Client: What is the target, and where does the antibody sit on it?

Consultant: The target is Immunity protein 53, and the site spans several strands and their neighbouring loops. Every structure and outcome here is computed, and none is measured.

Client: The target sequence is: MTTEFWIEKGWGESVDNATIEDTNVAIEEIIKISKEHGTFWVGHNDKEYVLEIHKDLDLFLIYGENQDKKIQTKFVNWDECRHFLEMYFSKDFLGLKEQIKLKAFSNS

The starting antibody Fv is: VH: QVQLVQSGAEVKKPGASVKVSCKAFGYTFTDYSIHWVRQAPGQGLEWVGWIKPKSGNTRYAQKFQGRVTMTRDTSISTAYMELSRLRSDDTAVYYCARKDEKKGFALDSWGQGTMVTVSS VL: DIQMTQSPSSVSASVGDRVTIACQASQYTSTFLNWYQQRPGKAPQLLIYKDDELESGVPSRFSGSGSGTDFTLTINSLQPEDFATYYCQQHENGITTFGGGTKLEIK

Modelled complex:
């Protein structure tokens, strides 16, 4: 199966033609990995947006023509992380950006 | 035995283009990305970019964006790097290398290098 | 982007000496650090991967250590074939970055 998405794991390995189910595998792995290497990225072959997801529950959206813009929030559990990932795989990048900003403001 | 064999040395004038090839042996070509790294005489290693042979997807260092094109032909297990609008400071040895993601994204096999000389 | 700073840029040492080479990332990186050896006129060769794992065929006198931003390559009891240039490398979010290199010369 061919998709537009990819996953890169800080503990090594990547997934081409990634699906949302591949992110469930990444989440299962990151829970077991040391915090030192506990980051993975989800990206798109043609779109500028990258999600950066940390074991300590930080989430970043990287974007911009040169991927030079970054917004962040903290999620409360891995189910919330999956919600952000569902938006990503639906290509709802504007909605994703808005939810990250709203959650960051509410937590402050 | 993993081996990467590159095309021969090239001499070019400023403004020309060069295309370097890298043929892979001893592994499944589509399972590993190919990186291109250059080294100017007496200088360090400089990453140019990578290509994923299965998808054809590429990533280029910002310095080379707009001047480099990486392609491949999976039927002959060969990757290519083309650099256009050559300048004298593009004179370097150009290496291809295989990235092993299970080795912390290390470049675990390198080609012998291709000397590209750009002179007027 | 992450910058990798190696120190020293060169070092003179004798056969049998112990040498350390440092590599520092400009910011925390969650991925691993890798080390390469390059002998004059040759392609680089992978030496150490994932911070401290020896590549197949690499002698045990080589070791890697460190984490986060500060990494070290150590060569115990230098041999004549160890006089070369050493590079560190990391990869994060699709970007590969090398250190500037450390040339190890015979004293």
């Amino acid at each position: 199966m061919t998709t537009e998405f990819w996953i890169e794991k800080g503990w090594g390995e990547s997934v081409d033609n990634a699906t949302i189910e591949d992110t469930n595998v990444a989440i299962e792995e990151i829970i077991k990995i040391s915090k030192e290497h506990g980051t993975f990225w989800v990206g798109h072959n043609d779109k500028e947006y990258v999600l950066e997801i940390h074991k300590d529950l930080d989430l970043f959206l990287i974007y911009g023509e040169n991927q030079d813009k970054k917004i962040q929030t903290k999620f409360v559990n891995w189910d919330e992380c999956r919600h952000f990932l569902e938006m990503y795989f639906s290509k709802d990048f504007l909605g994703l950006k808005e939810q990250i900003k709203l959650k960051a403001f509410s937590n402050s | 035995q993993v081996q990467l064999v590159q095309s021969g040395a090239e001499v070019k004038k400023p403004g020309a283009s060069v295309k370097v090839s890298c043929k892979a042996f001893g592994y499944t070509f589509t399972d590993y990305s190919i990186h291109w790294v250059r080294q100017a005489p007496g200088q360090g290693l400089e990453w140019v970019g990578w290509i994923k042979p299965k998808s054809g997807n590429t990533r280029y260092a910002q310095k080379f964006q707009g001047r480099v094109t990486m392609t491949r032909d999976t039927s002959i297990s060969t990757a290519y790097m083309e650099l256009s609008r050559l300048r004298s400071d593009d004179t370097a040895v150009y290496y291809c290398a295989r990235k092993d993601e299970k080795k912390g994204f290390a470049l675990d096999s390198w080609g012998q290098g291709t000397m590209v000389t750009v002179s007027s | 982007d992450i910058q990798m700073t190696q120190s020293p840029s060169s070092v003179s040492a004798s056969v049998g000496d112990r040498v350390t080479i440092a590599c520092q990332a400009s910011q925390y990186t969650s991925t691993f650090l890798n080390w390469y050896q390059q002998r004059p006129g040759k392609a680089p060769q992978l030496l150490i991967y994932k911070d401290d794992e020896l590549e197949s065929g690499v002698p045990s006198r080589f070791s890697g250590s460190g984490s986060g931003t500060d990494f070290t390559l150590t060569i115990n009891s230098l041999q004549p074939e160890d006089f070369a240039t050493y590079y560190c490398q990391q990869h994060e979010n699709g970007i590969t970055t090398f250190g500037g290199g450390t040339k190890l010369e015979i004293k």

Consultant: Binder residues carry HC or LC for the heavy or light chain, and unmarked residues are the target's. Numbering runs sequentially along each chain. Each round is compared with the parent sequence, the best design so far.

Client: Round one combines HC Glu101→Asn and HC Phe105→Val in CDR-H3 with LC Ser30→Gln in CDR-L1. What happens?

Consultant: The glutamate hydrogen-bonds to Glu13 and Ser14, the phenylalanine rests against Glu8, Gly12 and Glu13, and the serine bonds to His37 and Thr39. The variant ranks far lower. It has no reliable placement, and no single swap can be blamed.

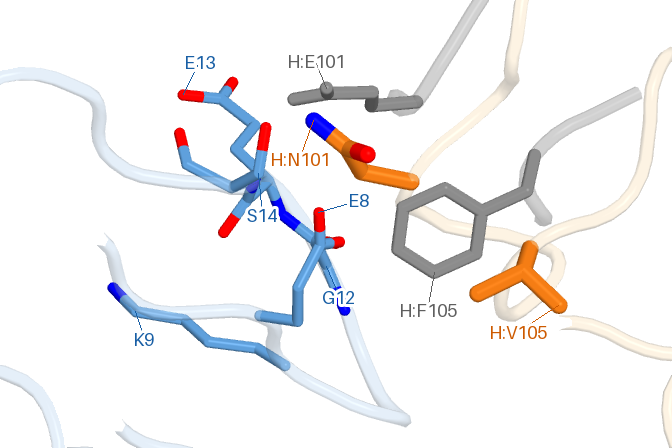
HC Glu101→Asn and HC Phe105→Val, with old side chains gray, new ones orange, and target Glu8, Gly12, Glu13 and Ser14 blue. The close-ups each come from a single predicted structure, whose polar contacts are dashed; the text goes by what most predictions agree on, which may be fewer bonds.

Client: What about HC Glu101→Leu, LC Thr31→Gln and LC Asn93→Phe?

Consultant: Besides that glutamate, this replaces a threonine touching Gly10 and Trp41, and a CDR-L3 asparagine that meets Trp41 and bonds to Glu8 through its backbone. Predicted binding is far worse, again without a dependable pose to interpret.

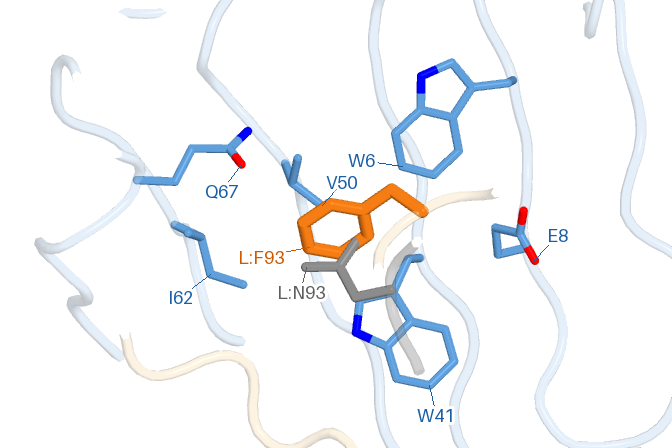
LC Asn93→Phe near target Glu8, Trp41 and Val50.

Client: And LC Asn93→Ser alone?

Consultant: Changing only this neighbour of Glu8 and Trp41 ranks far lower too. The docking is uncertain, but the asparagine side chain appears to matter.

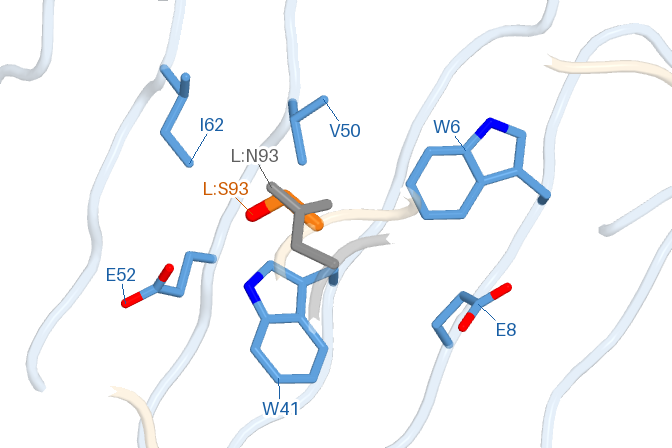
LC Asn93→Ser with target Glu8, Trp41 and Val50.

Client: How does LC Glu92→Ala fare?

Consultant: This CDR-L3 glutamate lies against Trp41. The alanine version is predicted to bind better and becomes the parent sequence. It keeps that contact, although hydrogen bonds to Asn45 and His37 disappear elsewhere. Removing a charge near acidic Glu8 may be the benefit.

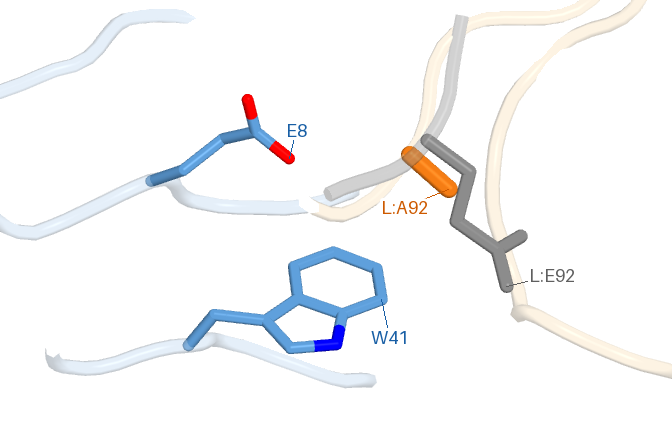
LC Edit-site view of LC Glu92→Ala beside target Glu8 and Trp41.

Client: Nearby, what does LC Gly94→Arg do?

Consultant: The glycine offers just a backbone hydrogen bond to Glu8. Arginine ranks higher and is carried forward. It keeps that bond and reaches Trp6, while LC Asn93 gains a bond to Gln67. Laying a long side chain against the tryptophan plausibly helps.

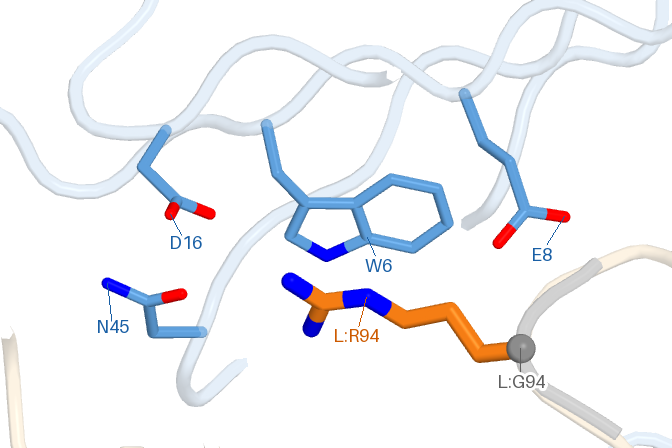
LC Gly94→Arg near target Trp6, Glu8 and Asp16.

Client: What comes of HC Lys103→Glu?

Consultant: This CDR-H3 lysine has no lasting target contact, yet the swap is predicted to bind far worse. The glutamate touches Gly10 in a different binding pose. Reversing the charge may disturb the loop or its approach to an acidic surface.

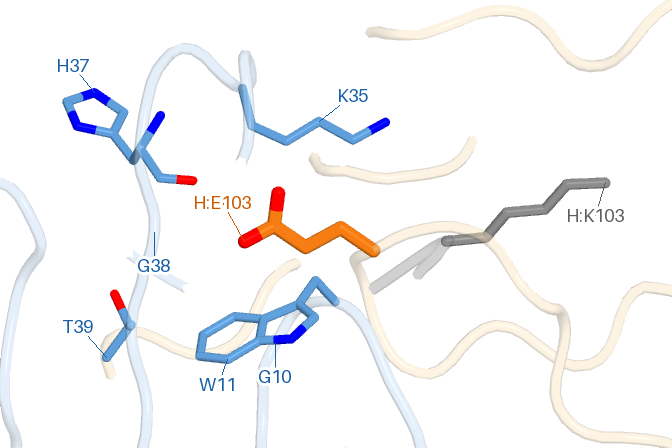
HC Lys103→Glu near target Gly10 and Trp11, with the old binder overlaid on the new pose.

Client: And HC Lys102→Asn, LC Thr31→Tyr and LC Asn93→Leu together?

Consultant: The lysine now has no steady partner, both LC residues touch Trp41, and LC Asn93 bonds to Glu8 and Gln67. This round ranks lower. The tyrosine bonds to Glu8 and HC Asn102 grazes Glu13, but the leucine keeps only the Trp41 contact. Lost hydrogen bonds, here and elsewhere, may outweigh the gains.

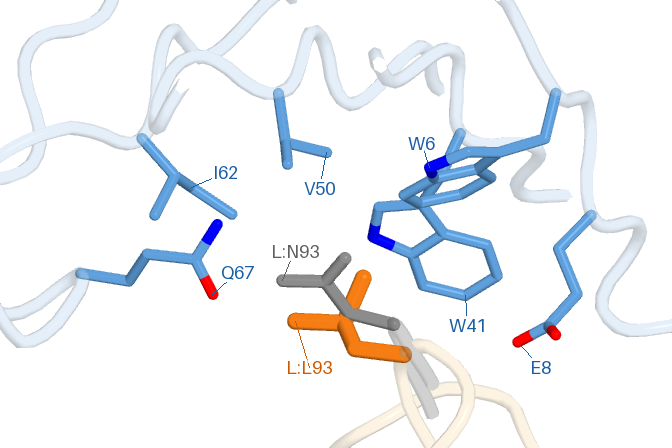
LC Asn93→Leu among target Glu8, Trp41 and Gln67.

Client: What of HC Glu101→Tyr, LC Thr31→His and LC Asn93→Ser?

Consultant: The outgoing residues hold Glu13, Ser14, Trp41, Glu8 and Gln67 between them. The result ranks far lower and docks differently. Histidine retains Trp41 and serine retains Gln67, but tyrosine moves to Trp11 and Gly12. Losing the bonds to Ser14 and Glu8 may contribute.

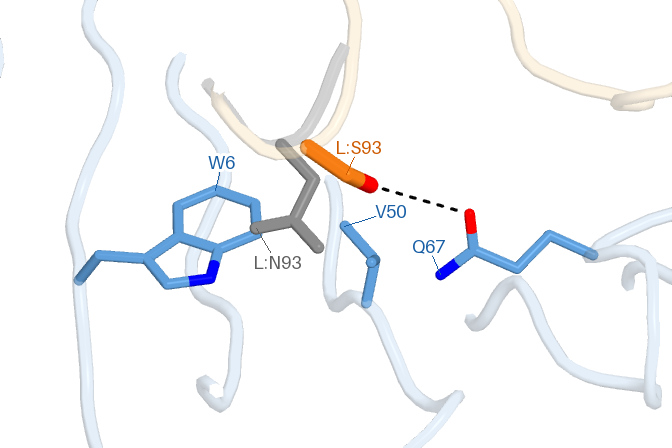
LC Asn93→Ser near target Trp6, Val50 and Gln67, with the old binder overlaid on the new pose.

Client: In CDR-H2, how about HC Asn57→Phe?

Consultant: The asparagine only brushes Asn45. The ranking is essentially unchanged, so the parent sequence stays. Phenylalanine sits more fully against Asn45, apparently to little effect.

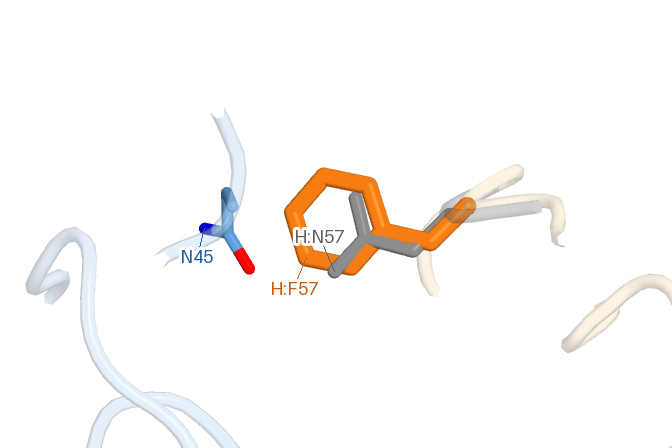
HC Asn57→Phe beside target Asn45.

Client: What follows from HC Phe105→Ile, LC Asp51→Tyr and LC Arg94→Lys?

Consultant: The phenylalanine covers Glu8, Gly12 and Glu13, the CDR-L2 aspartate bonds to His37, and the arginine engages Trp6 and Glu8. The combination is predicted to bind far worse. In a shifted pose, lysine preserves the arginine's contacts, while isoleucine and tyrosine scarcely reach the target, making them the likelier causes.

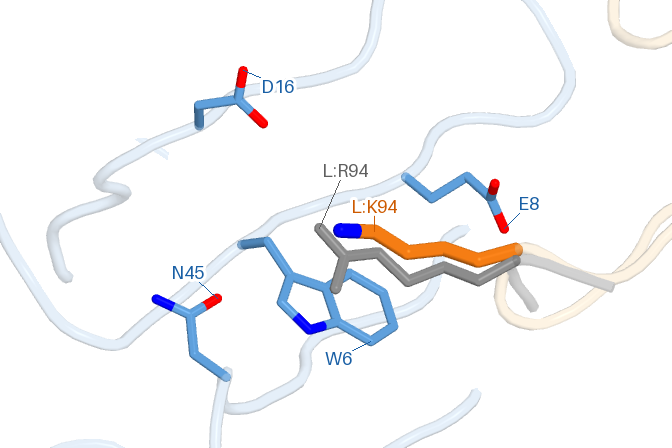
LC Arg94→Lys near target Trp6 and Glu8.

Client: And HC Glu101→Leu by itself?

Consultant: The glutamate lies along Glu13 and bonds to both the side chain and backbone of Ser14. Leucine ranks far lower. It touches Gly12 and Glu13, but its hydrocarbon side chain cannot accept hydrogen bonds, which probably explains the drop.

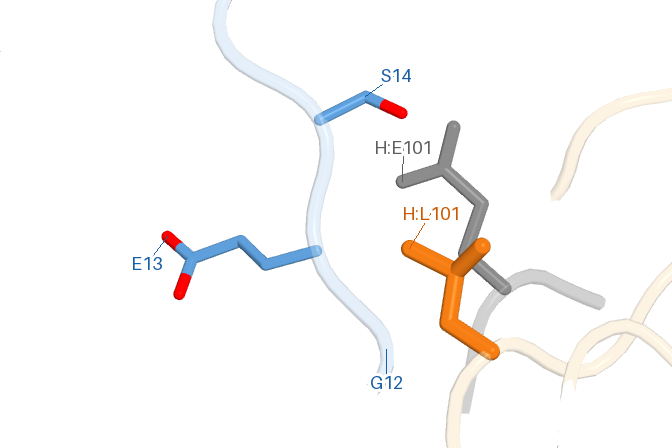
HC Glu101→Leu beside target Gly12, Glu13 and Ser14.

Client: Suppose HC Glu101→Leu comes with LC Ser30→Asp and LC Thr31→Val?

Consultant: Along with the glutamate's hold on Ser14, this involves the serine's contacts with His37 and Thr39 and the threonine's with Trp41. It ranks lower than the parent sequence. Aspartate bonds to His37 and Gly38, and valine keeps Trp41, perhaps partly offsetting the missing Ser14 bonds.

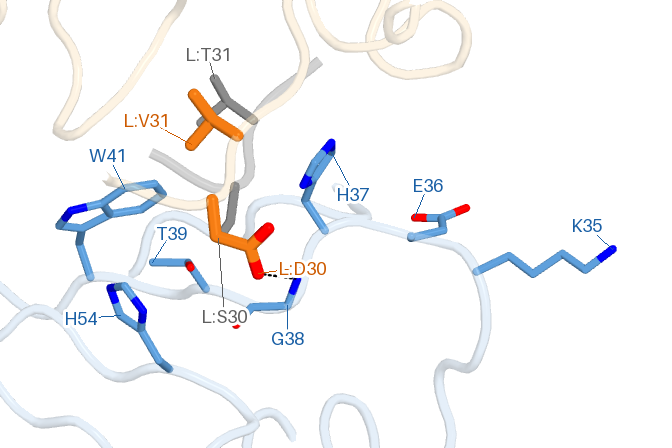
LC Ser30→Asp and LC Thr31→Val near target His37, Gly38, Thr39 and Trp41.

Client: How do HC Lys99→Arg, HC Glu101→Asp and LC Phe32→Trp fare?

Consultant: The lysine lacks a stable contact, the glutamate holds Ser14, and the CDR-L1 phenylalanine touches Trp11 and His37. This design is predicted to bind better, and all three swaps join the parent sequence. The pose shifts, arginine forms a salt bridge with Glu8, and aspartate keeps both Ser14 bonds. Tryptophan spreads across Gly10, Trp11, Ile33, Lys35, His37 and Gly38, also hydrogen-bonding to His37. Fuller packing and charge pairing may both help, but their shares cannot be separated.

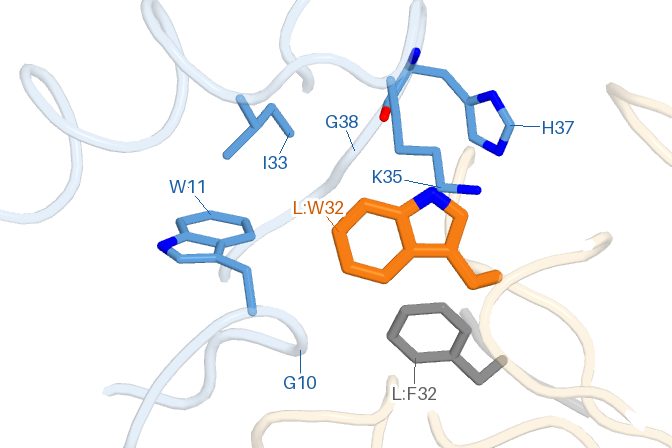
LC Phe32→Trp among target Gly10, Trp11, Ile33, Lys35, His37 and Gly38.

Client: What does LC Asn93→Met give?

Consultant: The asparagine now rests on Trp41 and Val50 and bonds to Gln67. Methionine ranks far lower. It adds contact with Ile62 and a backbone bond to Glu8, but loses Gln67, and the shifted pose breaks the HC Arg99 salt bridge. This spot seems to need asparagine's particular size and polarity.

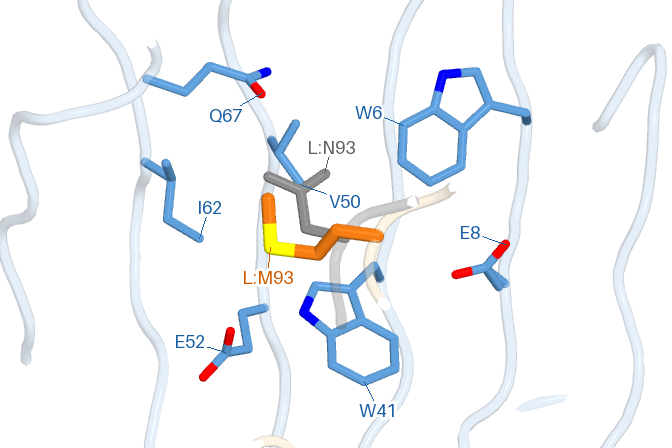
LC Asn93→Met near target Trp41, Val50, Ile62 and Gln67.

Client: And LC Lys50→Glu, LC Ala92→Tyr and LC Asn93→Gln?

Consultant: The lysine contacts Lys35, the alanine Trp41, and the asparagine Trp41, Val50 and Gln67. Predicted binding is far worse. No trustworthy pose emerges, so crowding around Trp41 is only a guess.

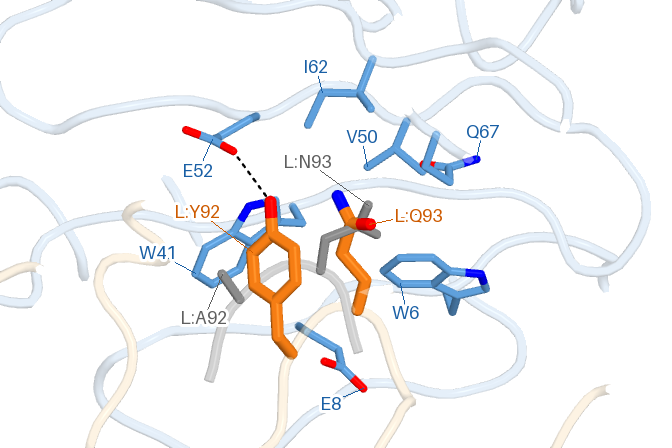
LC Asn93→Gln and LC Ala92→Tyr around target Trp41, Val50 and Gln67.

Client: What about HC Lys52→Asn?

Consultant: This CDR-H2 lysine makes a salt bridge with Asp16. The swap ranks about level and is not kept. Asparagine hydrogen-bonds to Asp16 instead, and new salt bridges from HC Lys54 and LC Arg94 may compensate.

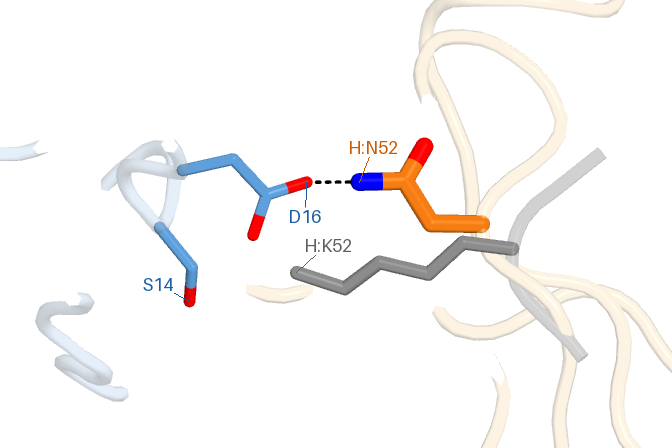
HC Lys52→Asn beside target Ser14 and Asp16.

Client: How does a round of HC Asp101→Gln, LC Trp32→Pro and LC Ala92→Ser turn out?

Consultant: The aspartate holds Ser14, the tryptophan spans the Trp11 and His37 loops, and the alanine meets Trp41. The variant is predicted to bind far worse. Glutamine touches only Gly12, proline only His37, and serine skims Trp41 and Glu52. The salt bridge from HC Arg99 also goes, so several losses probably add up.

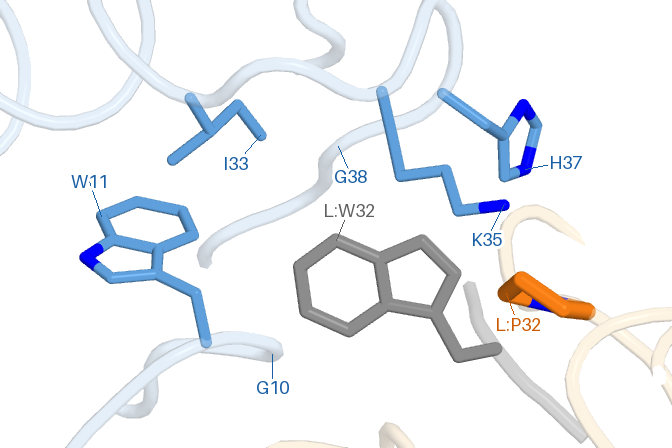
LC Trp32→Pro near target Trp11, Ile33 and His37.

Client: And LC His91→Tyr?

Consultant: This CDR-L3 histidine hydrogen-bonds to Glu8. Tyrosine ranks much the same, leaving the parent sequence in place. It also bonds to Glu8 and leans against it, while gains and losses elsewhere seem to cancel.

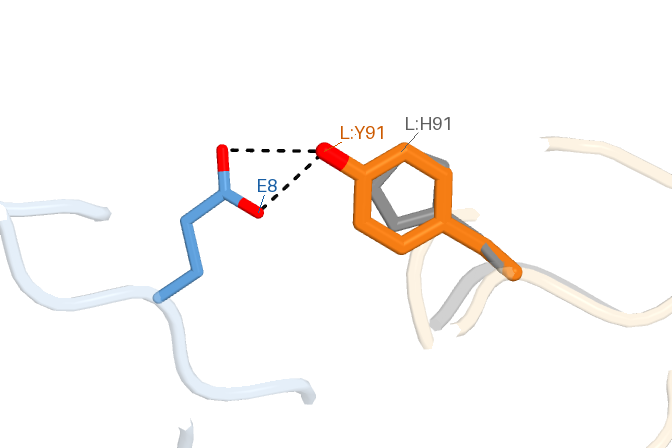
LC His91→Tyr beside target Glu8.

Client: Which design is best overall?

Consultant: It carries HC Lys99→Arg, HC Glu101→Asp, LC Phe32→Trp, LC Glu92→Ala and LC Gly94→Arg. It ranks far higher than the start, with a confidently predicted interface.

Its sequence is: VH: QVQLVQSGAEVKKPGASVKVSCKAFGYTFTDYSIHWVRQAPGQGLEWVGWIKPKSGNTRYAQKFQGRVTMTRDTSISTAYMELSRLRSDDTAVYYCARRDDKKGFALDSWGQGTMVTVSS VL: DIQMTQSPSSVSASVGDRVTIACQASQYTSTWLNWYQQRPGKAPQLLIYKDDELESGVPSRFSGSGSGTDFTLTINSLQPEDFATYYCQQHANRITTFGGGTKLEIK

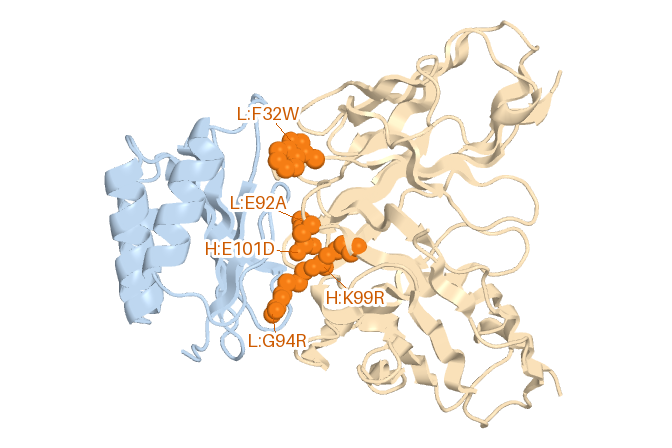
The whole final complex, with the target pale blue, the binder pale orange and side chains that differ from the start as orange spheres.

Client: So what does this target want from a binder?

Consultant: The predictions favor a carboxylate at HC position 101 to hydrogen-bond with Ser14, and asparagine at LC position 93 against Trp41, Val50 and Gln67. Flanking that asparagine, they prefer small, uncharged LC Ala92 at Trp41 and long LC Arg94 at Trp6. The best model also has a broad aromatic, LC Trp32, between the Trp11 and His37 loops, and positive HC Arg99 at Glu8, though these arrive together with HC Asp101. The ring of HC Phe105 covers Glu8 as well.

HC positions 52 and 57 and LC position 91 each tolerate the one alternative tried. The predictions argue against uncharged residues at HC 101, glutamate at HC 103 and replacing LC Asn93. Shrinking the aromatics at HC 105 or LC 32 also looks risky, though that evidence comes only from combined swaps.